Substitutions in an antibody against BPUM_2377

The starting design is an antibody Fv modelled against BPUM_2377, a UPF0473 protein from Bacillus pumilus, with its heavy-chain loops lying across a loop, a strand and a helical surface. Every structure and effect on binding here is computed, not measured.

Target: MEHGEKQITIVDDNGNEQLCEVLFTFESDHFNKSYVLYYPISEQDNEEIEIHASSFTPNENGEDGELEPIETDEEWDMIEETLNTFLDQEEEDEE

Starting design: VH: EVTLKESGPALVKPTQTLTLTCTFSGFSLDDIGIHVGWIRQPPGKALEWLANIAVGDRKYYNPSLKNRLTISKDTSKNQVVLTMTNMDPVDTATYYCARDYRRRFDVWGQGTMVTVSS VL: DIQMTQSPSSLSASVGDRVTITCLASEDINKYLAWYQQKPGKAPKLLIYAASKLQSGVPSRFSGSGSGTDYTLTISSLQPEDFATYYCQQSYSFPWTFGGGTKVEIK

H: and L: mark the antibody's heavy and light chains, each numbered sequentially; target residues have no prefix. In CDR-H1, H:I32 sits among hydrophobic residues including I51, W76 and L83. H:R58, H:R99, H:R102 and H:R103 form salt bridges with the surrounding acidic residues. Each mutant is built on and compared with the reference, the best design so far.

1. Is H:I32->V/H:G56->E/H:R103->K an improvement on the starting design? H:I32 fills the hydrophobic patch, H:G56 grazes D73 and W76, and H:R103 pairs with E81. Prediction: No, it's on par, and the reference stays. Valine keeps a backbone hydrogen bond to I51 but covers less of the patch, glutamate meets W76, and lysine loses the salt bridge. Gains and losses may cancel.

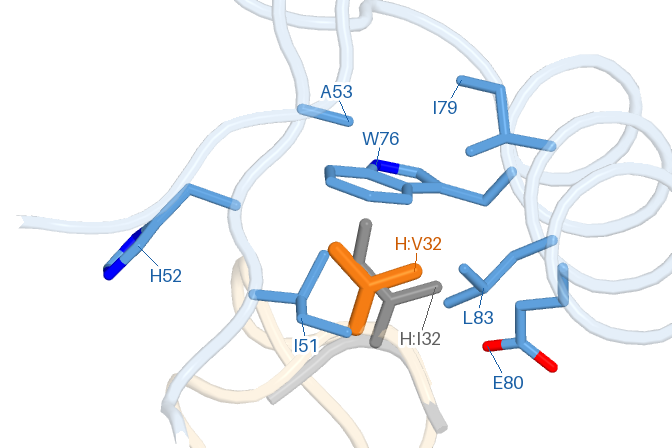
H:I32->V near I51, W76 and L83, with the old side chain gray, the new one orange and target residues blue. Dashes in these pictures mark polar contacts in a single prediction; the description keeps to bonds found in a majority of the models.

2. Does H:G33->L enhance binding? This CDR-H1 glycine only brushes E80 and L83. Prediction: Yes, it enhances binding, and the mutant becomes the reference. Leucine rests against L83 and L87, probably burying hydrophobic helix surface that glycine leaves uncovered.

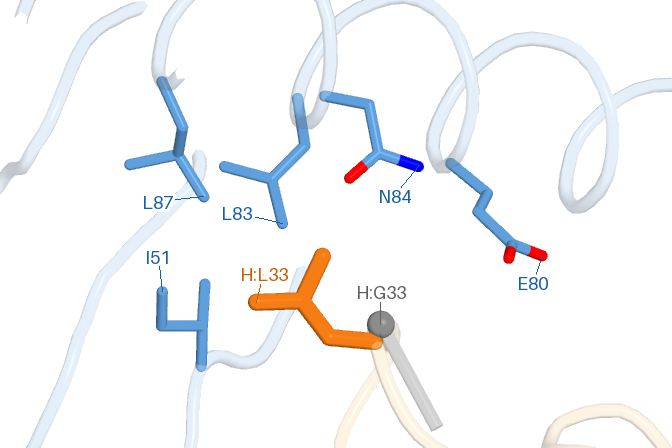
H:G33->L with I51, L83 and L87.

3. Is binding worse or better with H:D31->N? The aspartate lies against E50. Prediction: Better, so the substitution is kept. Asparagine still touches E50 and adds hydrogen bonds to the backbone of I49 and I51. Its amide likely helps by donating hydrogen bonds, which aspartate cannot, and by removing a negative charge beside E50.

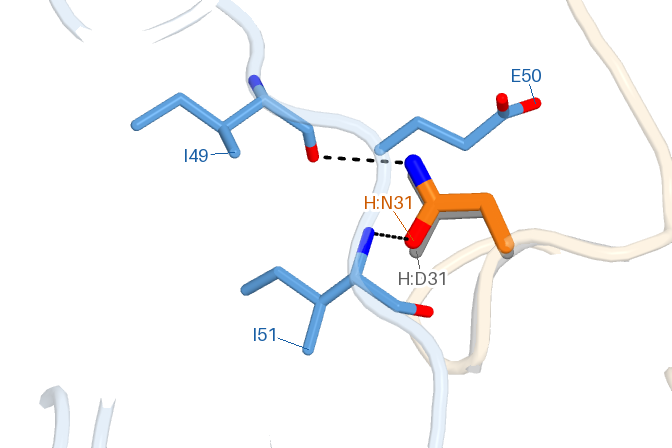
H:D31->N with I49, E50 and I51.

4. Does H:Y101->K improve on the reference? This CDR-H3 tyrosine leans on E48. Prediction: No, it's a step backward. Lysine forms a salt bridge with E48, but H:N31 loses its bond to I51. The charge pair may not repay the loss of that bond and the ring's packing.

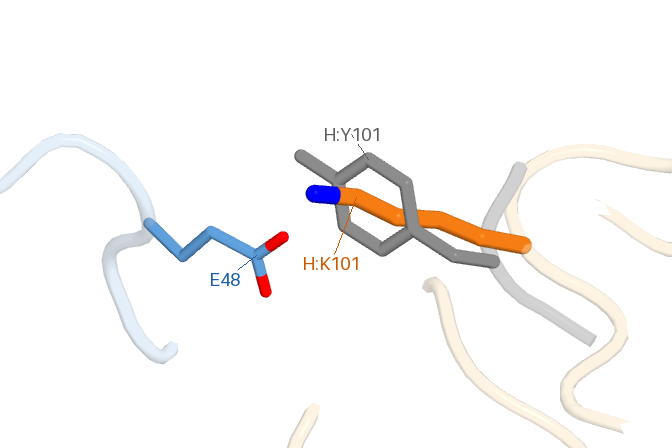
H:Y101->K beside E48.

5. Does L:S52->D strengthen binding? The serine, in CDR-L2, makes no lasting target contact. Prediction: No, binding is unaltered. Aspartate makes none either, while neighboring L:K53 trades its salt bridge with E91 for one with E95, apparently an even exchange.

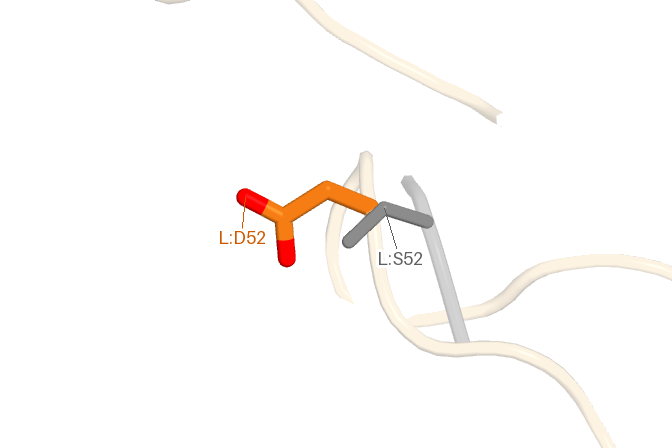
L:S52->D, with no target residue near enough to draw.

6. Is binding worse or better with H:N31->M? The asparagine bonds to the backbone of I49 and I51. Prediction: Worse. Methionine touches E50 but loses both bonds, and the H:I32 backbone bond to I51 also goes. This suggests the amide helps hold CDR-H1 against the target backbone.

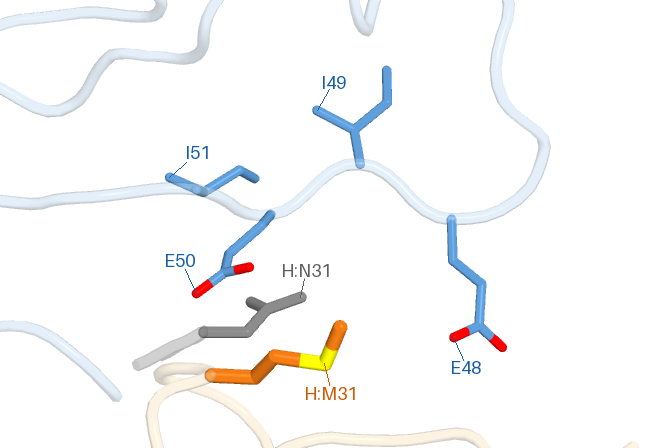
H:N31->M with E48, I49, E50 and I51.

7. Is H:D57->Q an improvement? This CDR-H2 aspartate has no consistent partner on the target. Prediction: No, it's on par. A backbone hydrogen bond to D73 appears but seems to add little, and the substitution is not kept.

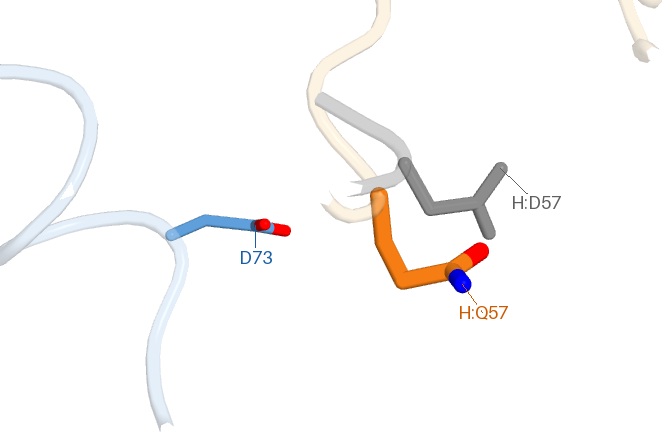
H:D57->Q beside D73.

8. Does H:G56->K enhance binding? The glycine makes only glancing contact with D73 and W76. Prediction: No, it reduces binding. Lysine lies against W76 without gaining a salt bridge, and H:R58 loses contact with D73. The new side chain may disturb that arginine's placement.

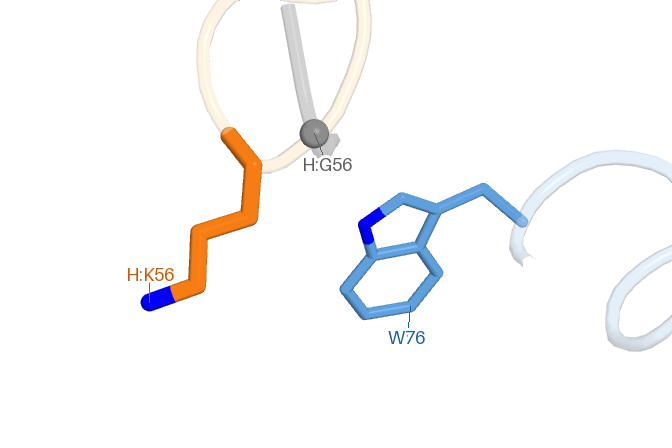
H:G56->K beside W76.

9. Is binding worse or better with H:V55->I? This CDR-H2 valine sits against W76. Prediction: Slightly worse. Isoleucine keeps that contact, but H:N31 loses its bonds to I49 and I51, so the cost may come from a small shift in CDR-H1.

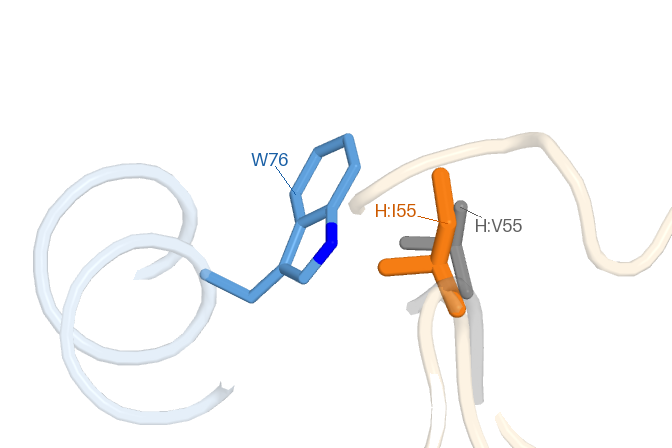
H:V55->I beside W76.

10. Is H:R99->N an improvement over the reference? This CDR-H3 arginine forms a salt bridge with E48. Prediction: No, it's a step backward. The shorter, neutral asparagine loses touch with the target, and H:N31 loses its bond to I51. The bridge probably helps secure this acidic target loop.

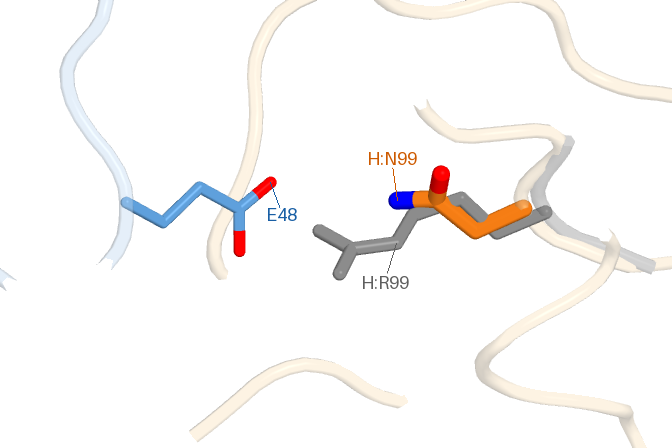
H:R99->N with E48.

11. Does H:V55->A/H:Y101->R/H:R102->W strengthen binding? H:V55 touches W76, H:Y101 touches E48, and H:R102 lies on L87 while pairing with D88 and E91. Prediction: No, it greatly reduces binding. Alanine hardly reaches W76, and the new arginine pairs with E48. Tryptophan touches L87 and E91 and bonds to N84, but gives up both salt bridges. Those lost bridges and the thinner W76 packing are plausible causes, though their effects cannot be separated here.

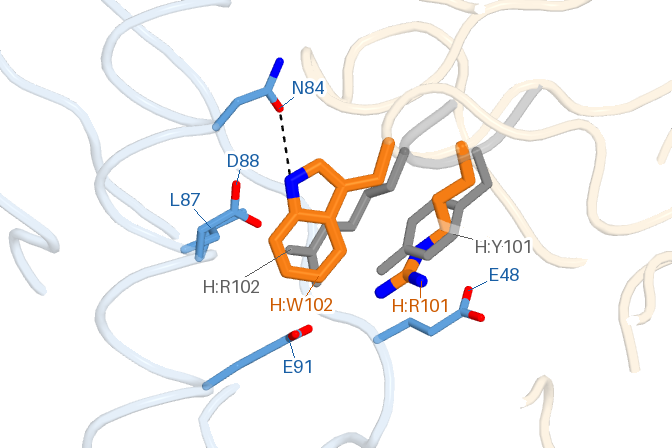
H:Y101->R/H:R102->W with E48, N84, L87, D88 and E91.

12. Is binding worse or better with H:I32->V/H:V36->L/L:W96->L? H:I32 occupies the hydrophobic patch; the other two have no regular target contact. Prediction: Better, and all three enter the reference. Valine keeps the I51 backbone bond and contacts with H52, W76, E80 and L83, while neither leucine engages the target. The contacts don't explain the gain, and no single substitution can take the credit.

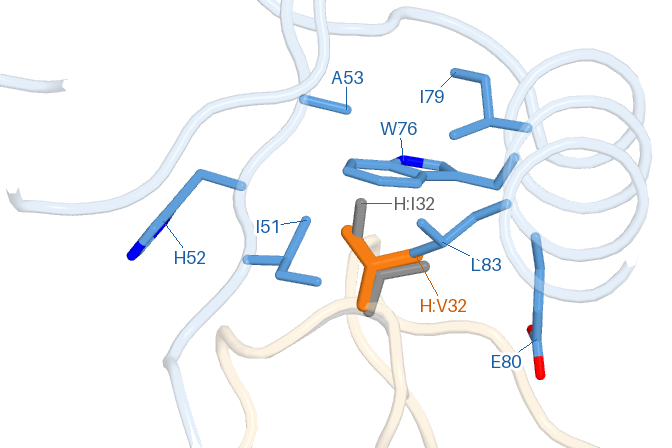
H:I32->V with I51, H52, W76, E80 and L83.

13. Does H:R102->I improve on the reference? The arginine covers L87 and pairs with D88 and E91. Prediction: No, it's a setback. Isoleucine retains the L87 contact but cannot form salt bridges, suggesting that packing alone is not enough here.

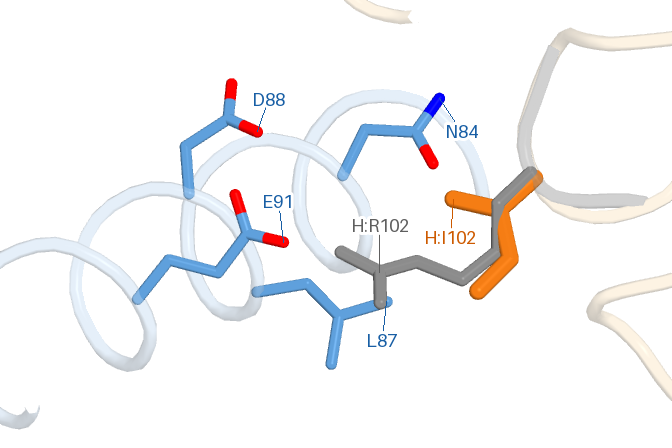
H:R102->I with N84, L87, D88 and E91.

14. Does H:N31->Y enhance binding? The asparagine touches E50 and bonds to the target backbone on either side of it. Prediction: No, it sharply reduces binding. Tyrosine bonds to E50 and reaches H52, but the bonds to I49 and I51 disappear. As with methionine, a larger side chain seems unable to replace the compact amide.

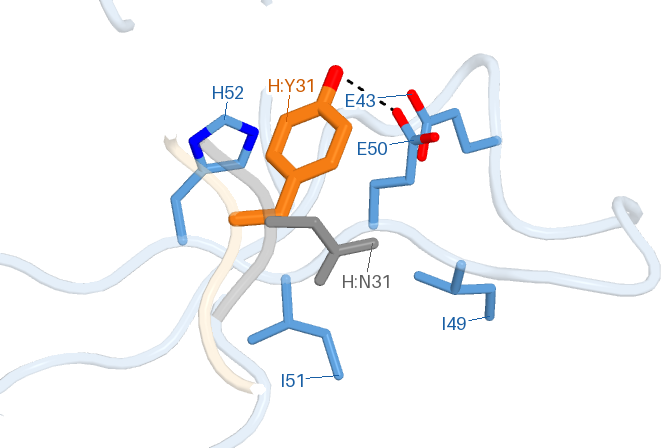
H:N31->Y with I49, E50, I51 and H52.

15. Is binding worse or better with H:V55->M? The valine's partner is W76. Prediction: Neither; essentially unchanged, so valine stays. Methionine reaches both W76 and H52, perhaps offsetting the loss of the H:S28 bond to E50 and the H:R58 contact with D73.

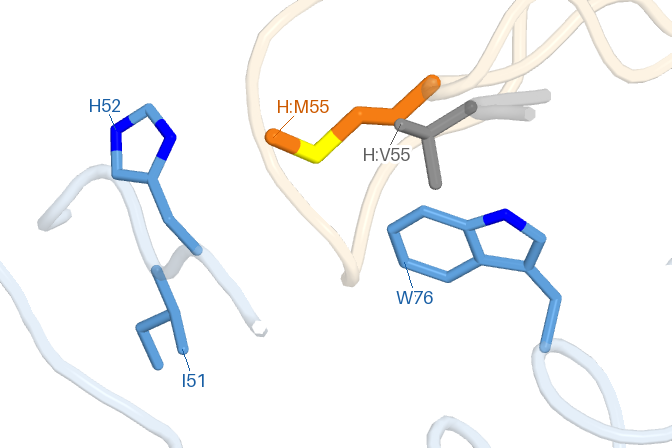
H:V55->M with I51, H52 and W76.

16. Is H:D30->K/H:V32->Y/H:R103->T an improvement? H:D30 sits near the like-charged E50, H:V32 occupies the hydrophobic patch, and H:R103 pairs with E81. Prediction: No, it's a large step backward. The antibody can no longer be placed reliably, so its new contacts are unknown. Tyrosine may be too bulky for the patch, but any of the three could contribute.

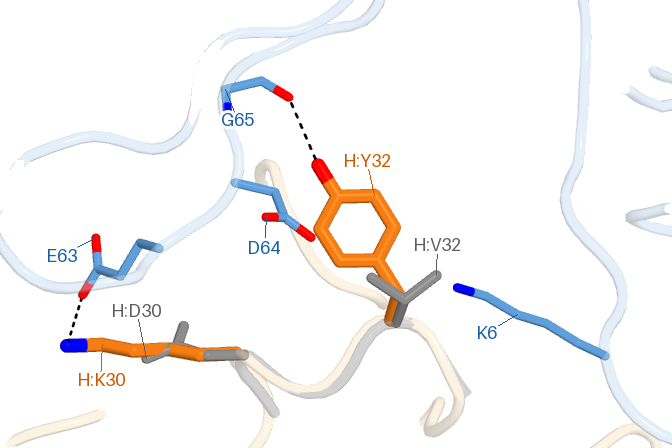
H:D30->K/H:V32->Y near K6, E63, D64 and G65, with the reference overlaid on the mutant's pose.

17. Does H:Y60->F strengthen binding? This CDR-H2 tyrosine makes a hydrogen bond to D77. Prediction: No, binding is about the same, and tyrosine stays. Without the hydroxyl, phenylalanine only skims D77, which suggests the bond contributes little.

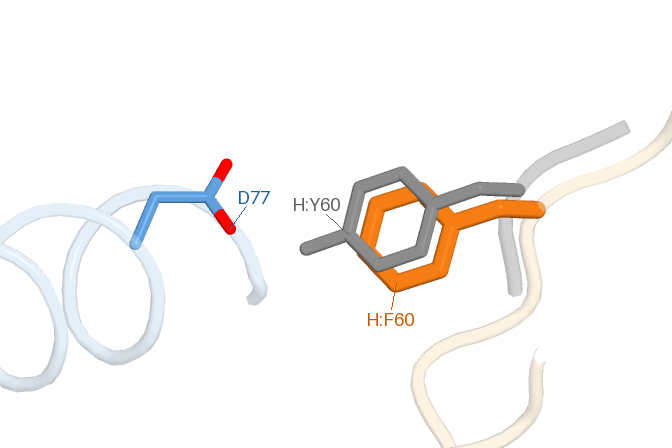
H:Y60->F beside D77.

18. Is binding worse or better with H:N31->K/H:G56->F/H:Y60->R? H:N31 bonds to I49 and I51, H:G56 grazes W76, and H:Y60 bonds to D77. Prediction: Far worse. The antibody shifts, with lysine against E48, phenylalanine against W76, and arginine pairing with D73 and D77. Both H:31 and H:32 lose their bonds to the target backbone. That likely matters, given the other H:N31 mutants, though the accompanying substitutions may share the blame.

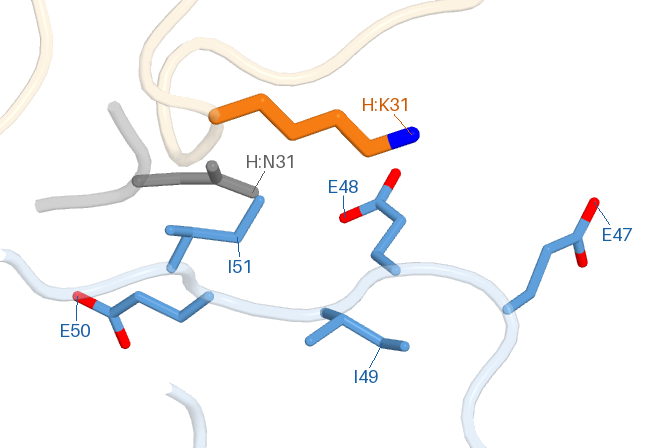
H:N31->K with E48, I49, E50 and I51.

The best design is mutant 12, which carries H:D31->N/H:I32->V/H:G33->L/H:V36->L/L:W96->L. It is predicted to bind far better than the starting design, with a confidently modelled interface.

Final design: VH: EVTLKESGPALVKPTQTLTLTCTFSGFSLDNVLIHLGWIRQPPGKALEWLANIAVGDRKYYNPSLKNRLTISKDTSKNQVVLTMTNMDPVDTATYYCARDYRRRFDVWGQGTMVTVSS VL: DIQMTQSPSSLSASVGDRVTITCLASEDINKYLAWYQQKPGKAPKLLIYAASKLQSGVPSRFSGSGSGTDYTLTISSLQPEDFATYYCQQSYSFPLTFGGGTKVEIK

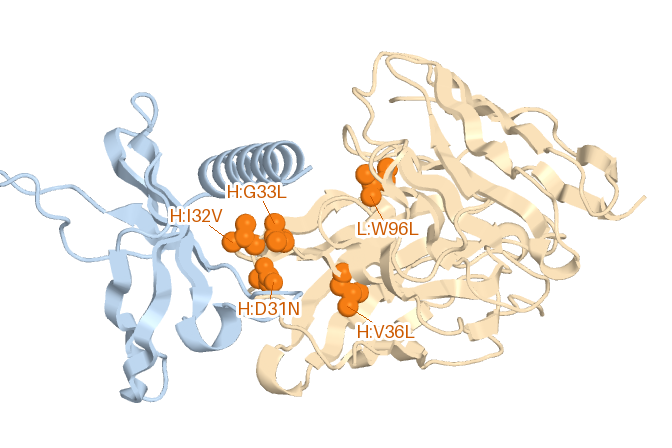
The final complex, with the target pale blue, the antibody pale orange and side chains that differ from the start as orange spheres.

For this target, the predictions favor a CDR-H1 that bonds to the backbone of I49 and I51 and covers the adjacent hydrophobic patch. That means asparagine at H:31, valine or isoleucine at H:32, and leucine at H:33 to reach L83 and L87. Valine or methionine at H:55 suits W76.

Around that core, they favor arginine at H:99 for E48 and at H:102 for D88 and E91, and tyrosine over lysine at H:101. H:R58 and H:R103 also pair with acidic residues, though neither is tested alone, while the H:Y60 hydroxyl appears dispensable.

The predictions argue against longer or bulkier side chains at H:31, against removing the H:R99 or H:R102 salt bridges and, less certainly, against an aromatic ring at H:32. Acidic as the target is, extra positive charge is no shortcut: lysine at either H:56 or H:101 weakens predicted binding.